The site on this uracil-DNA glycosylase-like domain-containing protein from Pseudomonadota posed a mixed chemical problem. Its loops and helices set hydrophobic side chains among charged ones, so a nanobody had to cover greasy surface without stranding a charge away from water or a partner. Every structure here was computed, and every effect on binding was judged from the modelled interface rather than measured.

Target sequence: MTRHASFPPVVDADTRILILGSLPGAASLAAGRYYAHPRNQFWRLLGAVIGTDLAGLPYDERLSTLIDHRVGLWDVIADAERPGSLDAAIRNHAPNDLQSLVARLPALRTIGFNGATAARIGRDQLGAWADRYRLIPLPSSSPARAASFEAKLARWQELMSR

Starting nanobody, the initial lead: QLQLVESGGGLVQPGGSLRLSCAASGFFFRFYNMAWVRQPHGKGLEYIATIKAGFGDTYYSDSVKGRFTISRDNAKNTLYLQMNSLKPEDTAMYYCARLKPGDPNTIDYKGQGTQVTVSS

Predicted complex (target, then binder):
Amino acid sequence: MTRHASFPPVVDADTRILILGSLPGAASLAAGRYYAHPRNQFWRLLGAVIGTDLAGLPYDERLSTLIDHRVGLWDVIADAERPGSLDAAIRNHAPNDLQSLVARLPALRTIGFNGATAARIGRDQLGAWADRYRLIPLPSSSPARAASFEAKLARWQELMSR
Amino acid sequence: QLQLVESGGGLVQPGGSLRLSCAASGFFFRFYNMAWVRQPHGKGLEYIATIKAGFGDTYYSDSVKGRFTISRDNAKNTLYLQMNSLKPEDTAMYYCARLKPGDPNTIDYKGQGTQVTVSS
Repeated sequence: MTRHASFPPVVDADTRILILGSLPGAASLAAGRYYAHPRNQFWRLLGAVIGTDLAGLPYDERLSTLIDHRVGLWDVIADAERPGSLDAAIRNHAPNDLQSLVARLPALRTIGFNGATAARIGRDQLGAWADRYRLIPLPSSSPARAASFEAKLARWQELMSR
Repeated sequence: QLQLVESGGGLVQPGGSLRLSCAASGFFFRFYNMAWVRQPHGKGLEYIATIKAGFGDTYYSDSVKGRFTISRDNAKNTLYLQMNSLKPEDTAMYYCARLKPGDPNTIDYKGQGTQVTVSS
């Protein structure tokens, strides 16, 4: 049974929007990169939201560009058993310490959850801290979520709403 | 090109101190967990200290805890290891390592190393 671990958070003191996934899939783990599966729409969706061609950049420049736009990344699961890449296959997870992270982000206002699993675990992990932020559940960027890019983008644009 | 360049090794008497540095280039240092590992002559690698990306949380092996301090300066792309109360058993080649995201005990890239010798 293969255990998958989450990646380091991509944040700094100026981060205003934090996007949380559940756990990296197999392609992401193999590459050591957030959302590396070629059919995952994450970089296209987020690029459209912030008005930048993220998918066209080398990976480390994508991360630097997000930081410059005050956008951060993490996942709500620290490690878990996952005999595949689907969220439904996640078993015996250990959560990340999300309260400790957000306590260190004084500019944080908005938390977006990339998919239903991230939303459920993330809300549970935040507990009473959840009332401090605008929480936005997002349709998953995964190709397993069968909605059009445009439908997903309409929801992802809510990250920038007041 | 991705590079990790260690410096600061040398010969020191037992009880002495050394500070190792590792200059990183060719990647965005701030986003990666980093480690110091060492290899005594003829032996395997030992993970001795790890420092996480983000807020810099640290971990130490029992063999060095309380004597060694890992730190990072993200503005200078530099990793450090302060080594105090050195013992002959600390004699080894010391390597700066970048850890693979998502695989907590896998080295993604390792430098060429700097030799530390603790001897009278």

## Variant 1: F55N

With F55N in place, the binder was predicted to underperform the current lead. Its phenylalanine had rested against target V11, L101 and R104, whereas asparagine only grazed R104. A small polar amide was probably a poor cover for this largely aliphatic patch.

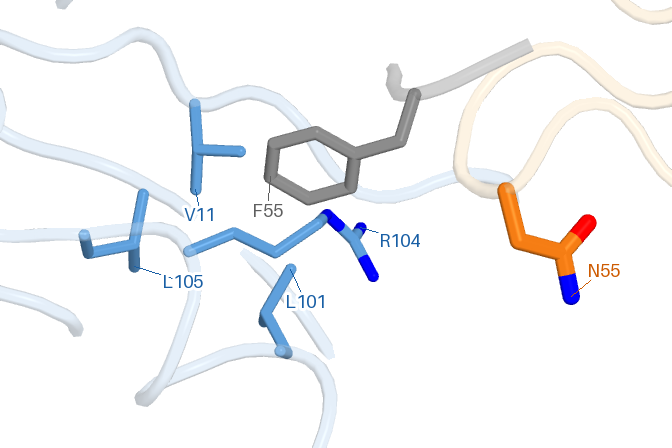
F55N beside target V11, L101, R104 and L105, with the old side chain gray, the new one orange and target residues blue. Throughout, dashed lines are the polar contacts of just the one model drawn; only those that persist from model to model count as bonds in the text.

## Variant 2: P101D

Engineered into the current lead, P101D sharply loosened predicted binding. The proline had lain against target F7 and G32. The mutant could not be placed reliably, so a penalty for bringing charge to that nonpolar contact was only an inference.

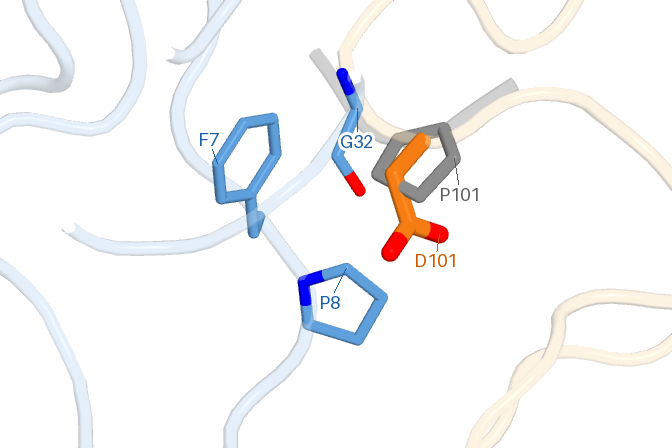
P101D with target F7, P8 and G32.

## Variant 3: K52L

Carrying K52L, the binder was expected to bind better, and it became the current lead. Neither side chain touched the target consistently, but binder N33 now met target P8, and binder F55 reached target L105. Leucine may have helped indirectly, by settling the neighbouring binder surface.

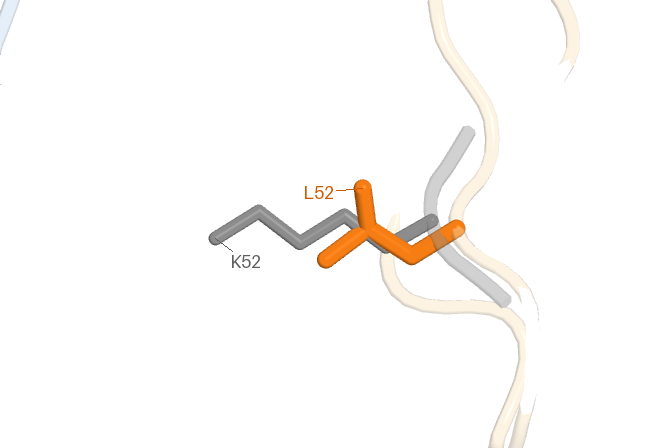
K52L, with no target residue near enough to draw.

## Variant 4: G102S

G102S, when placed in the current lead, shifted computed binding very unfavorably. Glycine had skimmed target H4 through F7 and L29. Serine settled against F7, but binder Y32 lost its hydrogen bond and packing with target D60, and binder N33 left target P8. Those losses apparently outweighed the local gain in this background.

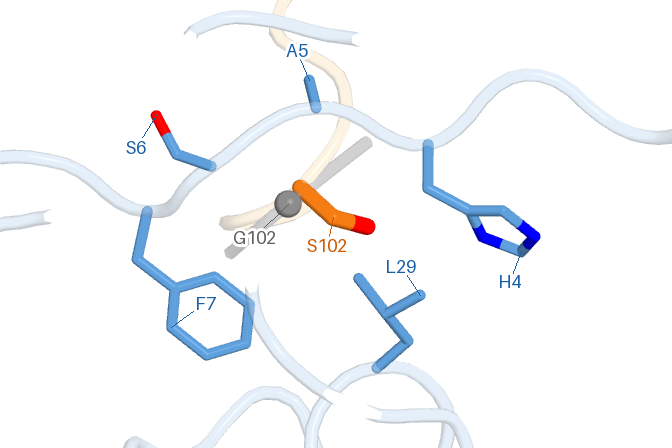
G102S with target H4, A5, S6, F7 and L29.

## Variant 5: P101H

With P101H, the modelled binder fell far short of the current lead. Histidine kept proline's contacts with target F7 and G32, added P8 and hydrogen-bonded to the G32 backbone. The contacts did not explain the drop; perhaps proline's constrained backbone mattered for the shape of the loop.

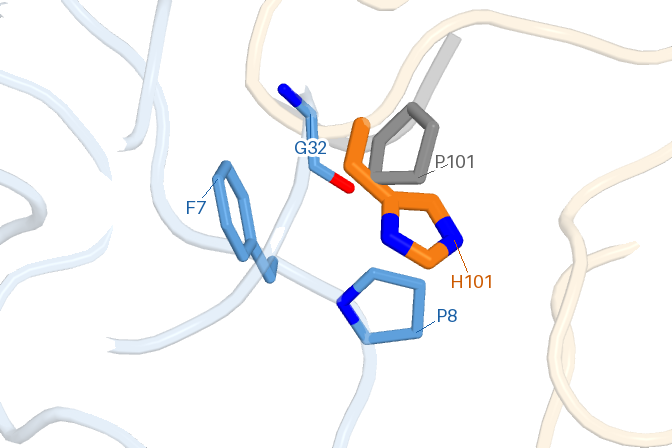
P101H beside target F7, P8 and G32.

## Variant 6: Y32H

Introducing Y32H greatly weakened predicted binding relative to the current lead. Tyrosine had both leaned on target D60 and hydrogen-bonded to it, while the shorter histidine scarcely reached it. The binder shifted, and a new backbone hydrogen bond between its G102 and target A5 apparently could not compensate.

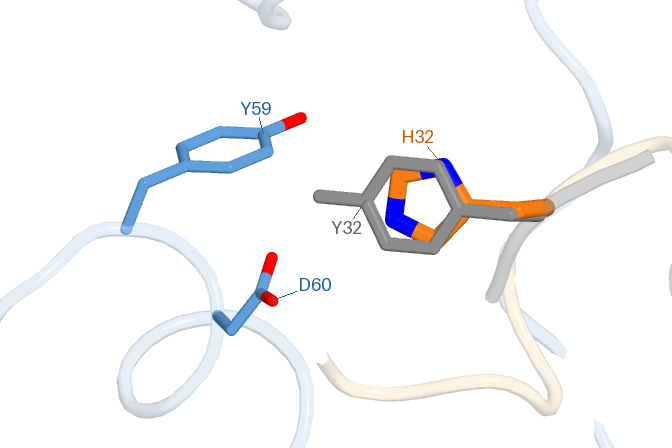
Y32H with target Y59 and D60.

## Variant 7: K100A

The binder carrying K100A was computed to bind worse than the current lead. Alanine could not replace lysine's hydrogen bond to the backbone of target A30. The pose also moved, costing binder R30 its salt bridge to target D12 and binder Y32 its packing against target D60, so the damage may have been partly indirect.

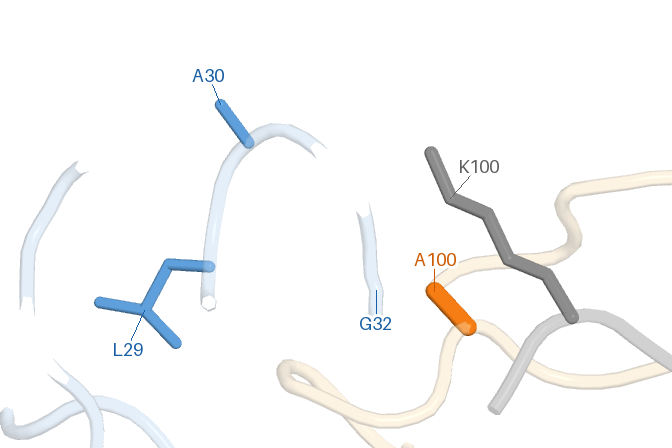
K100A near target L29, A30 and G32.

## Variant 8: Y32V

Y32V, placed in the current lead, moved predicted binding steeply downward. Valine lost tyrosine's hold on target D60 altogether. In the altered pose, binder F28 gained target L63, but binder F31 and N33 lost target S64 and P8, respectively. As with histidine, the result suggested that this carboxylate was best met by a hydroxyl on a long aromatic side chain.

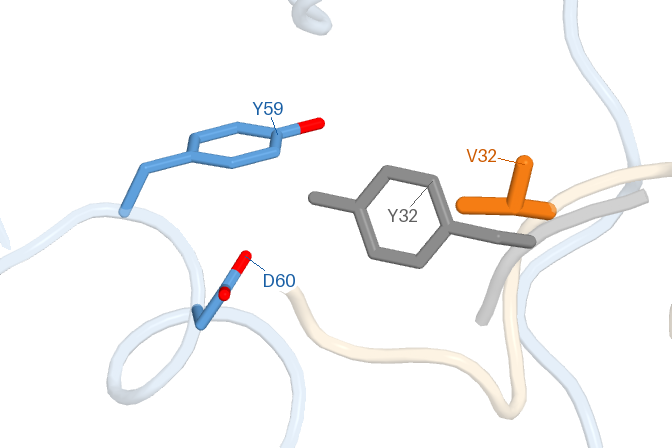
Y32V with target Y59 and D60.

## Variant 9: F28G

With F28G in place, the binder was predicted to outbind the current lead, and replaced it. The ring's packing against target D60, E61 and S64 disappeared, while the backbone hydrogen bond to D60 survived. Lost contacts did not account for a gain, though the accompanying change of pose may have contributed.

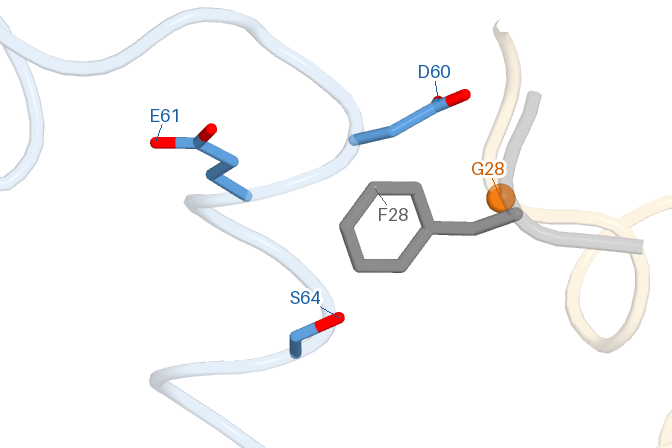
F28G beside target D60, E61 and S64.

## Variant 10: G28F, K100Y, P101G, P104G

Engineered together into the current lead, G28F, K100Y, P101G and P104G severely loosened modelled binding. In the lead, binder G28 and K100 had hydrogen-bonded to target D60 and A30, and the two prolines had covered target F7, G32 and A5. No dependable pose emerged for the variant. Two new glycines may have made the loop too flexible, but no single mutation could be blamed.

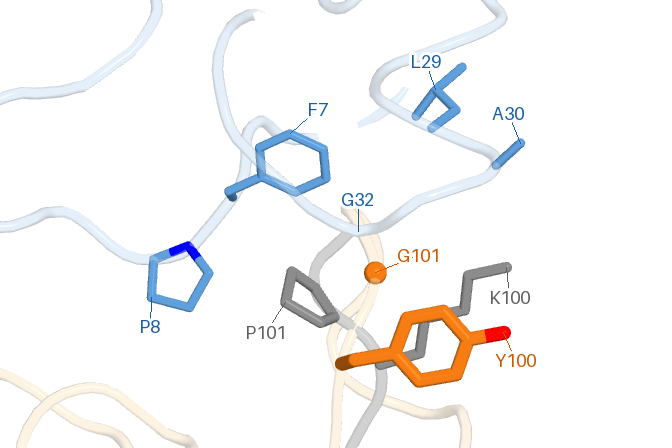
K100Y and P101G with target F7, P8, L29, A30 and G32.

## Variant 11: N105H

Carrying N105H, the binder was expected to bind much like the current lead, which was retained. Asparagine had only brushed target T2, and histidine found no lasting partner, consistent with a position at the margin of the interface.

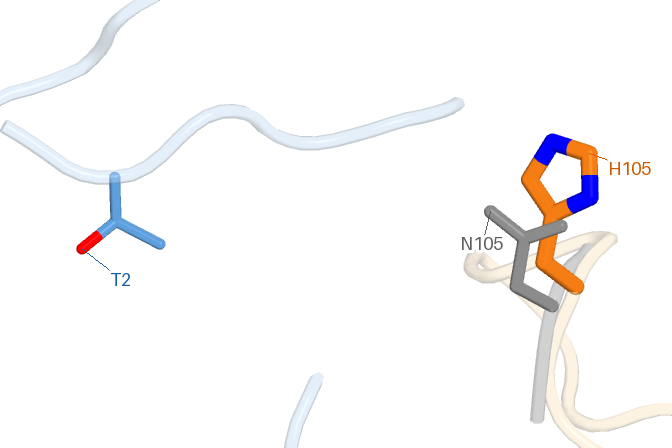
N105H near target T2.

## Variant 12: G28F, F29I, G102S, T106V

G28F, F29I, G102S and T106V together shifted predicted binding favorably, and all were carried forward in a new lead. Binder F28 regained its packing against target D60, E61 and S64. Binder S102 lay against target F7, replacing glycine's backbone hydrogen bond to target A5. Binder positions 29 and 106 made no persistent contact before or after. The pose moved, and binder K100 lost its bond to target A30.

G102S alone had been very damaging, and removing the F28 ring had helped. The changes at 29 and 106 may therefore have altered how the loops accommodated these residues, although no variant isolated their roles.

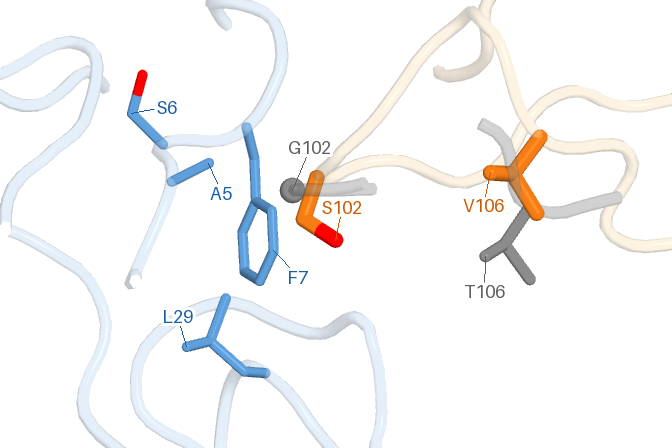
G102S and T106V with target A5, S6, F7 and L29.

## Variant 13: P101R

With P101R in place, the binder was predicted to trail the current lead by a wide margin. Arginine preserved the contacts with target F7 and G32 and added a hydrogen bond to the G32 backbone. As with histidine, an extra bond accompanied a worse result, again suggesting that proline's contribution was conformational.

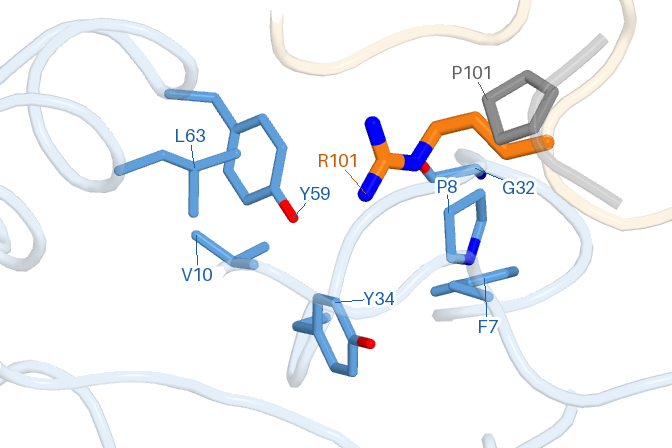
P101R among target F7, P8, V10, G32, Y34, Y59 and L63.

## Variant 14: F27S, F55W, D57Y, S102Y

Built into the current lead, F27S, F55W, D57Y and S102Y weakened computed binding. Binder S27 hydrogen-bonded to target D60, which phenylalanine had hardly touched. Binder W55 added target A13 to the existing contacts, and binder Y102 spread from target F7 onto A5, S6 and L29. Binder Y57 met target A94, P95 and R104, but traded the salt bridge with R104 for a hydrogen bond. Losing that charge pair may have outweighed the broader packing, though the mutations' effects could not be separated.

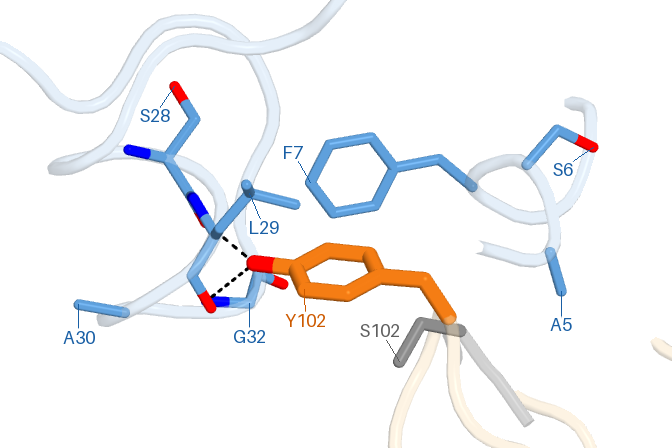
S102Y with target A5, S6, F7, S28, L29, A30 and G32.

## Variant 15: F31M

Carrying F31M, the binder was predicted to bind far worse than the current lead. Phenylalanine had spanned target V10, L63, S64 and I67, whereas methionine kept only L63 and S64. The broad, rigid ring probably bridged loop and helix in a way that a flexible hydrophobic chain could not.

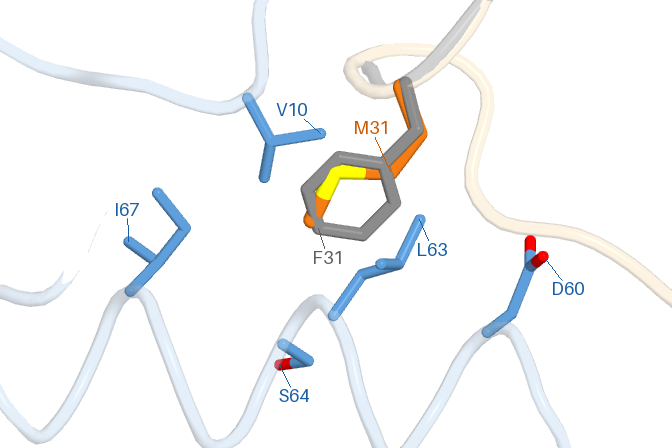
F31M with target V10, D60, L63, S64 and I67.

## The resulting design

The best design was variant 12, which differed from the start by F29I, K52L, G102S and T106V. It was predicted to bind far better than the starting nanobody, through a confidently modelled interface.

Final sequence: QLQLVESGGGLVQPGGSLRLSCAASGFFIRFYNMAWVRQPHGKGLEYIATILAGFGDTYYSDSVKGRFTISRDNAKNTLYLQMNSLKPEDTAMYYCARLKPSDPNVIDYKGQGTQVTVSS

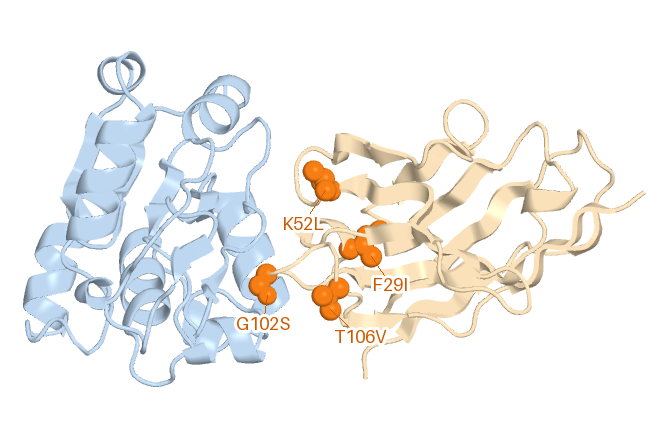
The final complex, with the target pale blue, the binder pale orange and side chains that differ from the start as orange spheres.

## What the target wanted

The predictions favored a binder with phenylalanine at 31 across target V10, L63 and I67, tyrosine at 32 bonded to target D60, and proline at 101 against target F7 and G32. They also preferred a hydrophobic ring at binder 55, beside target V11 and R104. The best design kept salt bridges from binder R30 to target D12 and from binder D57 to target R104.

Elsewhere on the binder, leucine was favored over lysine at 52, and lysine over alanine at 100, while the choices at 28 and 102 appeared to depend on the surrounding sequence. The models argued against replacing binder P101, shrinking the aromatics at 31, 32 or 55, and assuming that more contacts would mean tighter binding.